Biochemist: What is the target, and which part of it matters here?

Structural biologist: It is a protein annotated as Pathogenicity locus, possibly just one domain of it. The site spans a loop near the N-terminus and nearby helical surfaces, including a stretch near the C-terminus.

Biochemist: The target sequence is: MAFSELEKEQLLQLKYVGDKIIERLQQMELDSFEKLRNSNLDEILNKGALLTGSSCWKNSHQAKTAIQNILAWVNQS

The starting antibody Fv is: VH: QVQLVQSGAEVKKPGASVKVSCKASGYTITNFAMNWVRQAPGQGLEWMGNIYPGIDETNYNEKFKNRVTMTRDTSTSTVYMELSSLRSEDTAVYYCARDTRTGFAYWGQGTLVTVSS VL: DIVMTQSPDSLAVSLGERATINCKSSQSLYDEESDQTYLTWYQQKPGQPPKLLIYWRSNRHSGVPDRFSGSGSGTDFTLTISSLQAEDVAVYYCQNNNVDPSTFGGGTKVEIK

The two are predicted to dock like this:
Amino acid sequence: MAFSELEKEQLLQLKYVGDKIIERLQQMELDSFEKLRNSNLDEILNKGALLTGSSCWKNSHQAKTAIQNILAWVNQS
Amino acid sequence: QVQLVQSGAEVKKPGASVKVSCKASGYTITNFAMNWVRQAPGQGLEWMGNIYPGIDETNYNEKFKNRVTMTRDTSTSTVYMELSSLRSEDTAVYYCARDTRTGFAYWGQGTLVTVSS
Amino acid sequence: DIVMTQSPDSLAVSLGERATINCKSSQSLYDEESDQTYLTWYQQKPGQPPKLLIYWRSNRHSGVPDRFSGSGSGTDFTLTISSLQAEDVAVYYCQNNNVDPSTFGGGTKVEIK
């Protein structure tokens, strides 16, 4: 399953969110707002580190902020 | 129509705490971060941290991490910043500002906090 | 912390003339994930909160007059007021809105000569 076009559109308006973050979320099988609501910041950052084989992404300020923005958005939409 | 209205000015003694409120209207506060920025008299702007009210996540400037607490009450659309162990150098105007993908587009009117012995 | 250095500290410009304000960041403000440079400019008049002028280095915020423009490359950024108006007398701040802690330049006071 993948994000709908409407879901993608909403996420792309968020600070630090681009196509790469959306692609990573889909690769983590966090590809709907419902799945994101059932997750948390640390879980997503850790899944991203496992997916990429590196802790650099999960430790970056921009990655953390992008995920915080996404989680805030989906918890109200 | 987005509006941020802050609590009134405060006068405090060194060692006390202050809690400034920021009431939001015209948008859903749980969708965006709220930032706190202060400005000492005649000085520039200093970011203190932010809160994501919808997920109750906070990020503090390390300079303030041991003295600042940011909280929210989503039922009243209000965020709070509390600064403890006040010193004279904490005398400043404290602003709340809503983060957007395009920067801090919306600011509260500011709250003057004066710390004097 | 990213240090934001503005110059000059103050600037006096005749009405209708160009004002140029410089800002230098100690590190890149580019975010590869969103492909944006998070350099922001604010205008602040006495007794008022800052007002957003420019975001992402060069994008004007809604309602900001065309005479305001932002530019830059690398870590060097510029705010330009192409034809200074009386209402442009203010202090201008650049901001790192890319890396925590978010940091501001020291400000540039623009006055009429």

Structural biologist: Numbering is sequential along each chain. All structures and binding effects here are computed predictions, not experimental measurements.

Biochemist: What happens with threonine in place of VH Arg101 in CDR-H3 and leucine in place of VL Tyr38 in CDR-L1?

Structural biologist: The pair is predicted to impair binding. Neither this variant nor the starting Fv can be placed reliably on the target, so contacts cannot explain why. The starting Fv remains the working design.

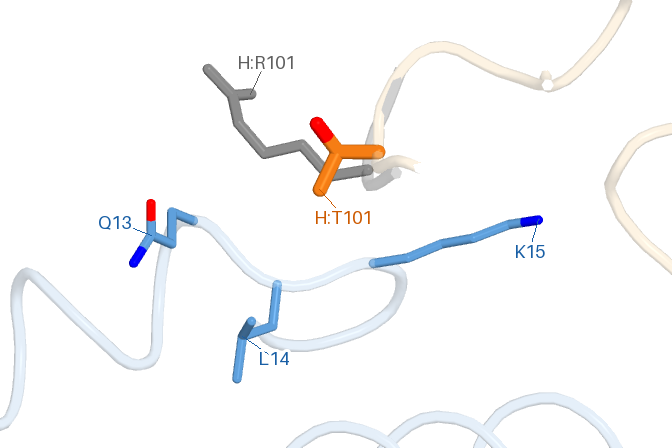
Threonine in place of VH Arg101 near target Gln13, Leu14 and Lys15, with the old side chain gray, the new one orange and target residues blue. In every panel, a dashed line is a polar contact in that particular model; the text counts only contacts that most of the models share.

Biochemist: And arginine in place of VH Asn31, in CDR-H1?

Structural biologist: That is a predicted gain, and it enters the working design. The model now gives a credible pose, with the arginine lying against target Trp73 and hydrogen bonding to its backbone. A long side chain with a hydrogen-donating tip plausibly suits both jobs, though there is no reliable asparagine pose for comparison.

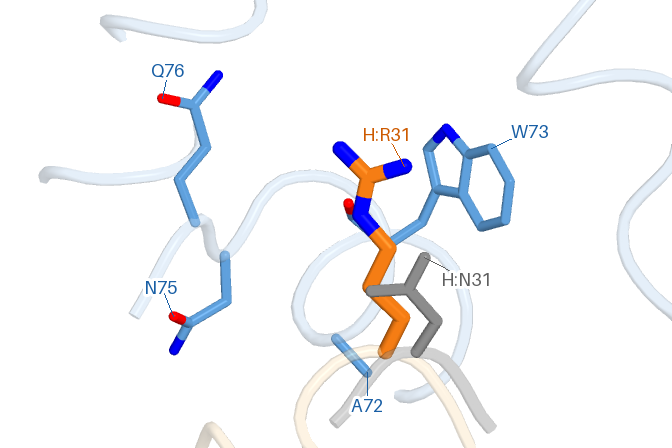
Arginine in place of VH Asn31, with target Ala72, Trp73, Asn75 and Gln76.

Biochemist: In CDR-L3, what about proline in place of VL Val99 and valine in place of VL Asp100?

Structural biologist: Predicted binding is stronger, and both are kept. The old residues both touched target His61. Proline extends that contact to target Tyr16 and Thr65, while the new valine stays against His61 without the former backbone hydrogen bond. VH Arg101 and VL Asn98 also lose contacts. Broader nonpolar packing may outweigh those losses, but neither mutation can be credited alone.

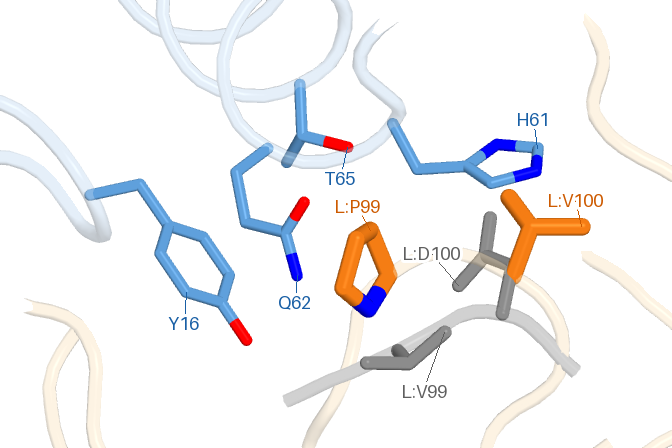
Proline and valine in place of VL Val99 and Asp100, with the old binder overlaid on the new pose beside target Tyr16, His61, Gln62 and Thr65.

Biochemist: Suppose aspartate goes in place of both VL Glu33 and VL Asn97?

Structural biologist: Together they are predicted to improve binding, and both join the working design. In CDR-L1, Glu33 hydrogen bonded to the target backbone at Gly18, Lys20 and Ile21. The shorter aspartate adds target Asp19 to that set, though it packs less against Ile21. A carboxylate suits the exposed amides at the start of a helix. In CDR-L3, Asp97 exchanges asparagine's hydrogen bonds to target Lys15 for a salt bridge and keeps the backbone bond to Tyr16. Either mutation, or both, could be responsible.

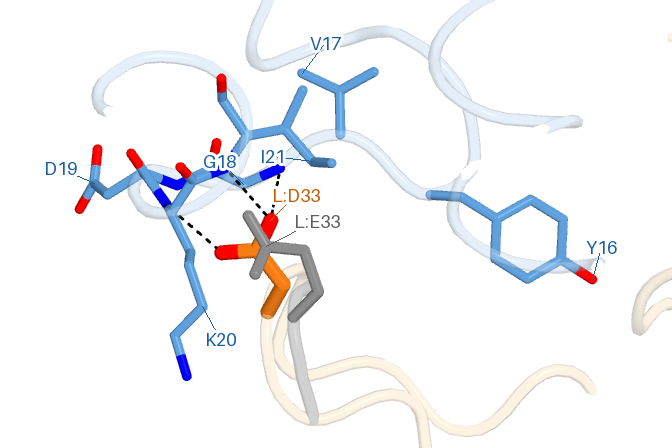
Aspartate in place of VL Glu33, beside target Tyr16 through Ile21.

Biochemist: How does proline in place of VH Arg101 fare?

Structural biologist: It brings a large predicted loss, so arginine stays. Arginine lay against target Gln13 and hydrogen bonded to it, whereas proline only grazes Lys15. In CDR-H2, contacts with target Leu41 and Gln68 also disappear. Proline lacks a hydrogen donor and may also constrain the loop unfavorably.

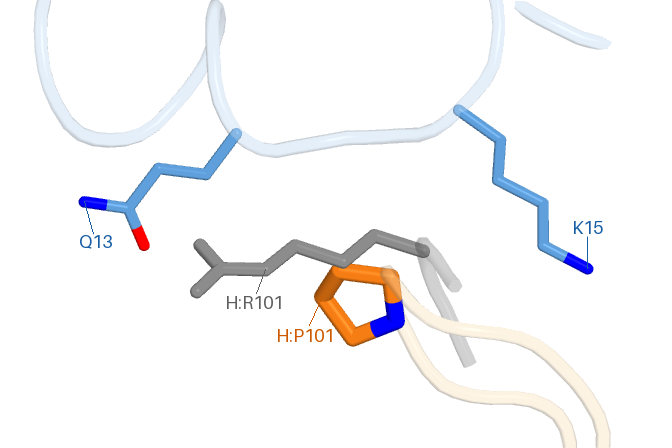
Proline in place of VH Arg101, with target Gln13 and Lys15.

Biochemist: What about phenylalanine in place of VH Ile55, in CDR-H2?

Structural biologist: Predicted binding is weaker, and the mutation is dropped. Isoleucine rested on target Gln68 and Leu71, while the ring sits on Leu71 and Ala72. VH Glu57 leaves target Leu41, and hydrogen bonds to target Lys15 and Tyr16 are lost. The extra bulk may disturb how the Fv sits.

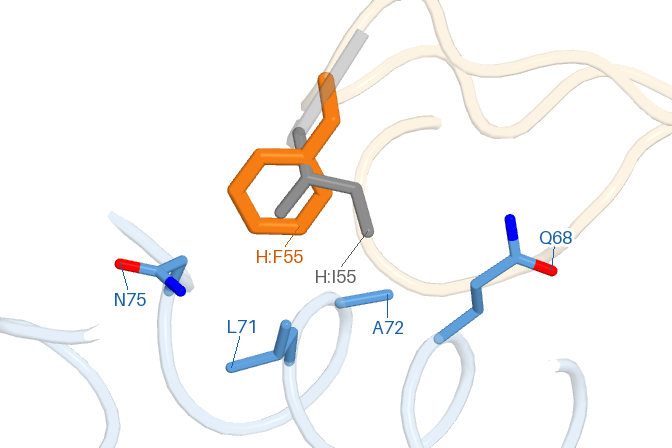
Phenylalanine in place of VH Ile55, with target Gln68, Leu71, Ala72 and Asn75.

Biochemist: And aspartate in place of both VH Thr100 and VL Asn98?

Structural biologist: That variant is predicted to be neutral, so the working design stands. In CDR-H3, position 100 loses its backbone hydrogen bond to target Lys15. In CDR-L3, either residue at 98 only skims target Tyr16. Packing gains and losses elsewhere add up to no clear advantage.

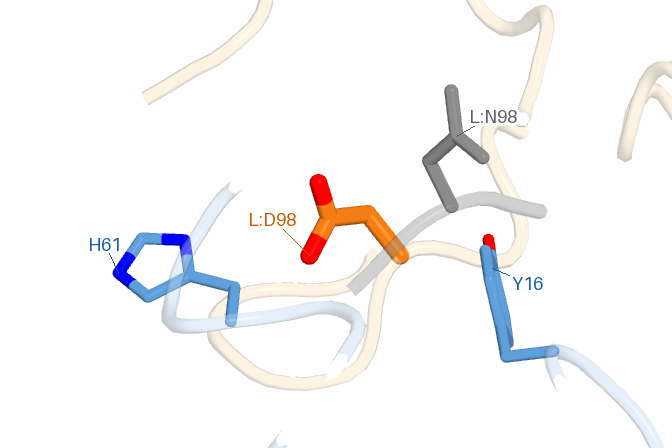
Aspartate in place of VL Asn98, with target Tyr16 and His61.

Biochemist: What does aspartate in place of VH Thr100 do alone?

Structural biologist: Predicted binding is essentially unchanged, and threonine stays. Aspartate gives up the bond to target Lys15 and finds no lasting contact, while VH Arg101 gains one with target Trp73. That backbone bond seems dispensable or readily offset.

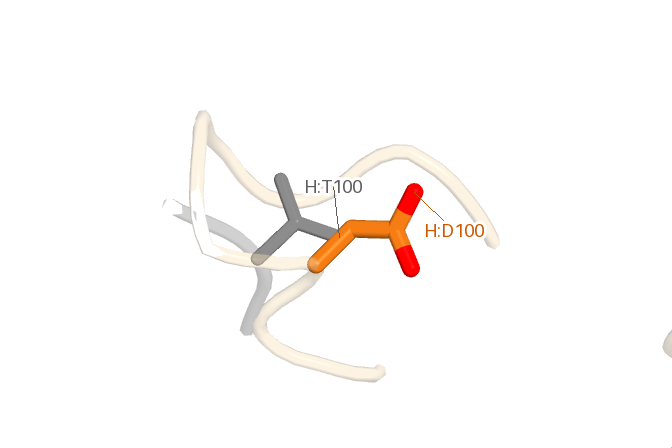
Aspartate in place of VH Thr100, with no target residue close enough to draw.

Biochemist: And aspartate in place of VH Glu57?

Structural biologist: This is predicted to be neutral and is not adopted. Glutamate reached from CDR-H2 to target Leu41, whereas the shorter acid only brushes Leu41 and Gln68. That packing probably contributes little.

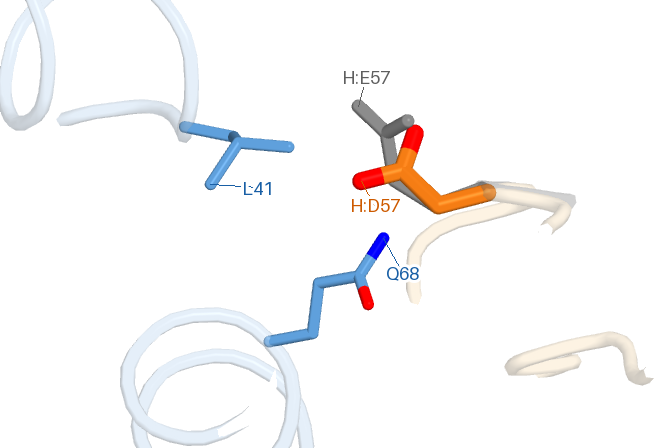
Aspartate in place of VH Glu57, with target Leu41 and Gln68.

Biochemist: What if leucine in place of VH Thr30 accompanies phenylalanine in place of VH Ile55?

Structural biologist: The combination is predicted to be deleterious, and neither is kept. In CDR-H1, leucine settles against target Gln76, which threonine scarcely reached. Phenylalanine adds target Ala72 to isoleucine's contacts. Yet VH Thr100 and VL Asp33 lose hydrogen bonds to target Lys15 and Asp19, respectively. Both phenylalanine variants thus lose bonds to the target's N-terminal region, suggesting a cost away from the ring itself.

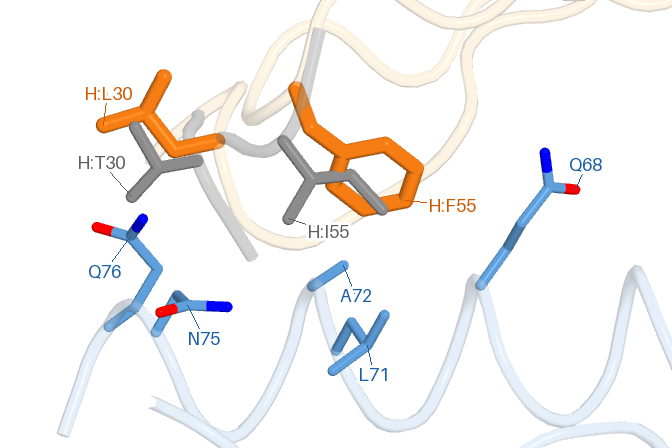
Leucine and phenylalanine in place of VH Thr30 and Ile55, with target Gln68, Leu71, Ala72, Asn75 and Gln76.

Biochemist: How about alanine in place of VH Thr100 with serine in place of VL Asp97?

Structural biologist: It is a predicted loss, so both are set aside. Serine keeps the backbone bond to target Tyr16 but cannot form the salt bridge with Lys15, and alanine loses threonine's bond to that lysine. Since the latter bond was lost earlier without penalty, the missing charge is the likelier cause.

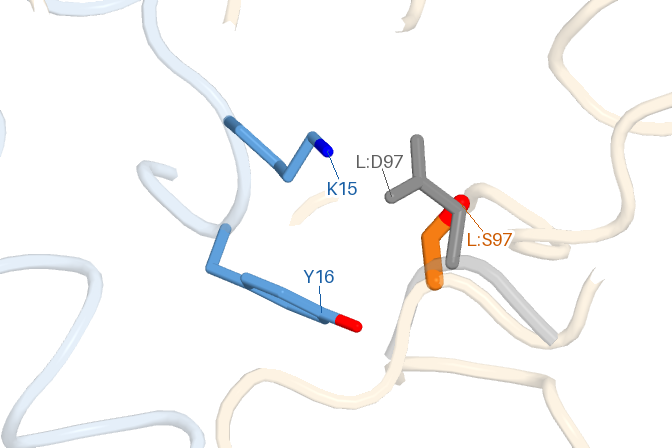
Serine in place of VL Asp97, with target Lys15 and Tyr16.

Biochemist: What follows from serine in place of VH Tyr52 and tyrosine in place of VL Ser34?

Structural biologist: Predicted binding is much weaker, and the working design stands. In CDR-H2, Tyr52 covered target Gln68 and Asn69 and hydrogen bonded to Asn69. Serine hardly reaches Gln68, and neighboring VH Ile55 and Glu57 lose their packing, although Glu57 gains a bond to Gln68. In CDR-L1, position 34 shifts from target Tyr16 to Val17. Removing the VH ring may loosen the hold on the helix, but the two effects are not separated.

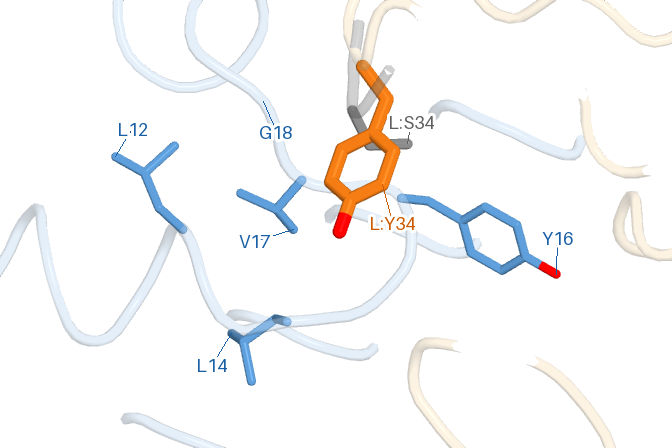
Tyrosine in place of VL Ser34, with target Leu12, Leu14, Tyr16, Val17 and Gly18.

Biochemist: And leucine in place of VH Tyr52 with tyrosine in place of VH Gly103?

Structural biologist: They are predicted to impair binding greatly and are discarded. Leucine still touches target Gln68 but loses Asn69. In CDR-H3, glycine lay just within reach of target Lys15, while the new tyrosine makes no consistent target contact. That loop also loses hydrogen bonds to target Gln13 and Lys15, perhaps from accommodating the ring.

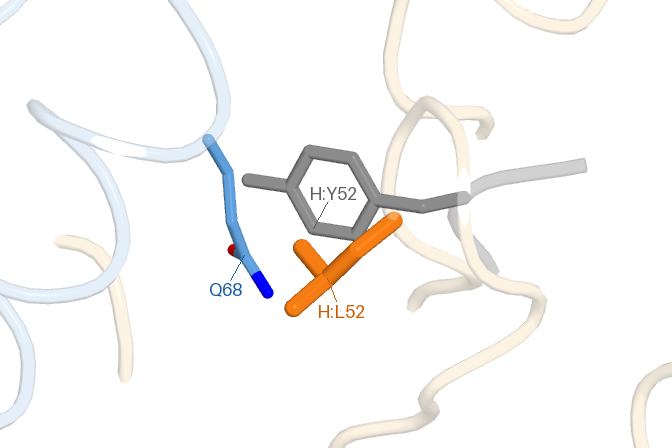
Leucine in place of VH Tyr52, with the old binder overlaid on the new pose beside target Gln68.

Biochemist: What about serine in place of VH Asn59?

Structural biologist: There is little predicted change, so asparagine stays. It hydrogen bonds from CDR-H2 to target Lys64 and Gln68, which serine hardly reaches. The contacts alone do not explain this tolerance, though such bonds may be worth little when water can replace them.

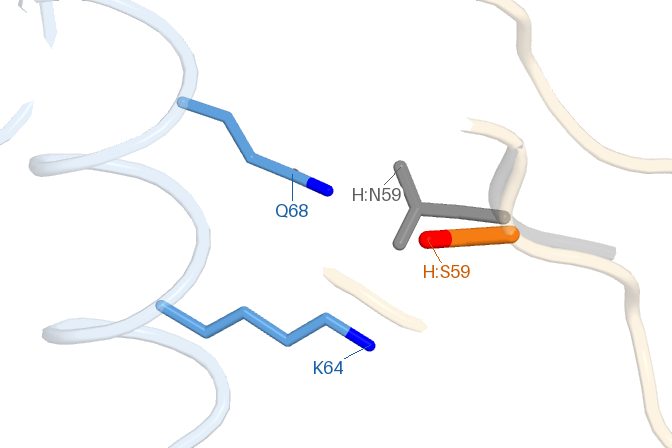
Serine in place of VH Asn59, with target Lys64 and Gln68.

Biochemist: How do alanine in place of VL Tyr38 and leucine in place of VL Pro99 fare?

Structural biologist: The predicted loss is large, and neither is retained. Tyrosine lay against target Lys15 and Tyr16 and bonded to the Tyr16 backbone, while alanine keeps only the Tyr16 packing. Proline touched target Tyr16, His61 and Gln62, while leucine keeps only Gln62. Hydrogen bonds to target Lys15 and Asp19 vanish too. Together, the mutations appear to dismantle the snug fit around Tyr16.

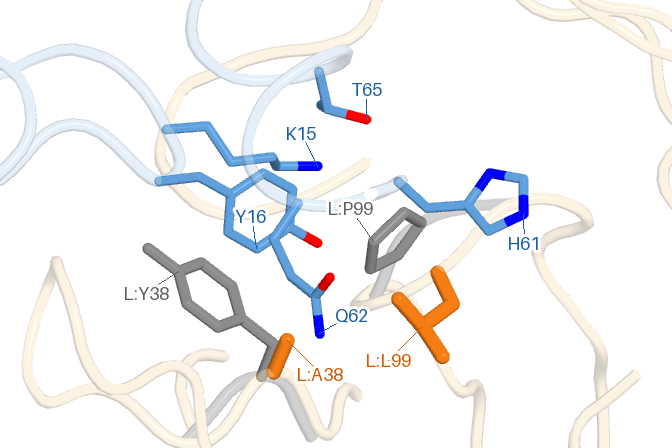
Alanine and leucine in place of VL Tyr38 and Pro99, with target Lys15, Tyr16, His61, Gln62 and Thr65.

Biochemist: And leucine in place of VH Tyr52 with asparagine in place of VH Arg101?

Structural biologist: That is predicted to be strongly deleterious, so the working design holds. Asparagine still touches target Gln13, now bonding to its backbone, and adds Lys15. Leucine loses target Asn69 and nearly loses Gln68. The pose shifts, and VH Ile55 and Glu57 lose their packing. Every variant lacking VH Tyr52 suffers badly, which implicates that residue, although each carries a second mutation.

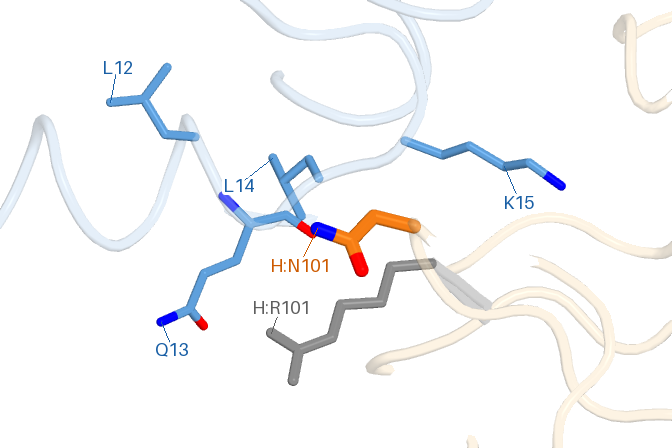
Asparagine in place of VH Arg101, with target Leu12 through Lys15.

Biochemist: What about glutamate in place of VH Thr30 and methionine in place of VL Ser34?

Structural biologist: Predicted binding is about the same, and neither is adopted. Glutamate makes fuller contact with target Gln76, and methionine extends serine's contact with target Tyr16 to Val17 and Gly18. Hydrogen bonds to target Gln13, Lys15 and Gly18 are lost, possibly canceling the added packing.

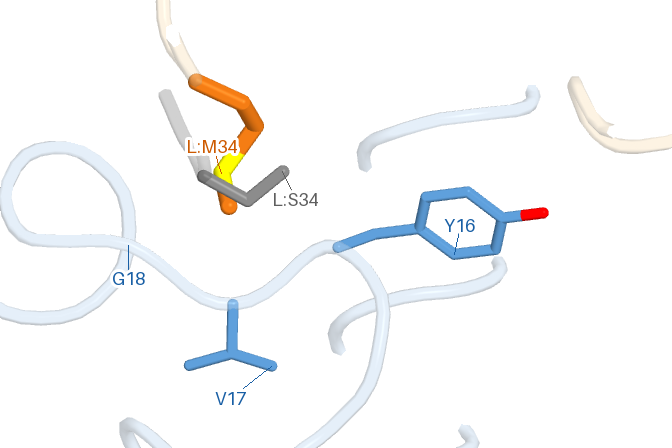
Methionine in place of VL Ser34, with target Tyr16, Val17 and Gly18.

Biochemist: Which design comes out best overall?

Structural biologist: The one carrying VH Arg31 with VL Asp33, Asp97, Pro99 and Val100. Its predicted binding is much stronger than that of the starting Fv, with moderate confidence in the modelled interface.

Its sequence is: VH: QVQLVQSGAEVKKPGASVKVSCKASGYTITRFAMNWVRQAPGQGLEWMGNIYPGIDETNYNEKFKNRVTMTRDTSTSTVYMELSSLRSEDTAVYYCARDTRTGFAYWGQGTLVTVSS VL: DIVMTQSPDSLAVSLGERATINCKSSQSLYDEDSDQTYLTWYQQKPGQPPKLLIYWRSNRHSGVPDRFSGSGSGTDFTLTISSLQAEDVAVYYCQNDNPVPSTFGGGTKVEIK

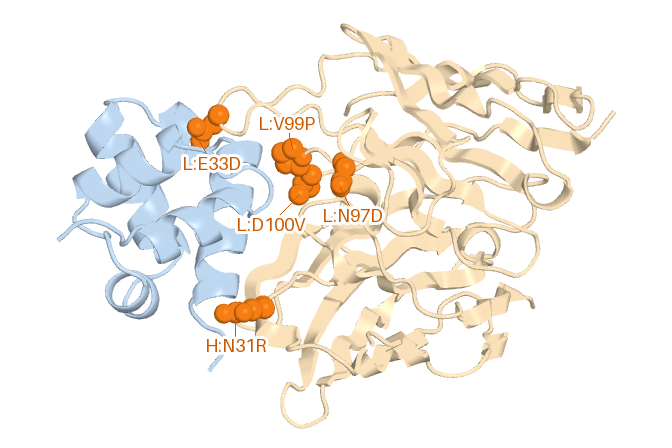
The whole final complex, with the target pale blue, the binder pale orange and side chains that differ from the start as orange spheres.

Biochemist: So what does this target want from a binder?

Structural biologist: Around the target's N-terminal loop, the predictions favor well-placed acids: VL Asp33 against the backbone from Gly18 to Ile21, and VL Asp97 joining the unmutated VH Asp99 in salt bridges with Lys15. They also favor rings at VL Tyr38 and Pro99 around target Tyr16, with nonpolar VL Val100 against target His61. These preferences come from paired mutations, so individual shares are uncertain.

Along the C-terminal helix, they favor aromatic, hydrogen-bonding VH Tyr52 at target Gln68 and Asn69, aliphatic VH Ile55 at target Leu71, and the long VH Arg31 at target Trp73 and Gln76. In CDR-H3, VH Arg101 supplies a polar partner for target Gln13.

The predictions argue against proline at VH 101, phenylalanine at VH 55, replacing either of those binder tyrosines, and removing the charge at VL 97. VH 57, 59 and 100 each tolerate the single mutation tried. Bulkier side chains that add packing while hydrogen bonds disappear elsewhere bring no predicted gain.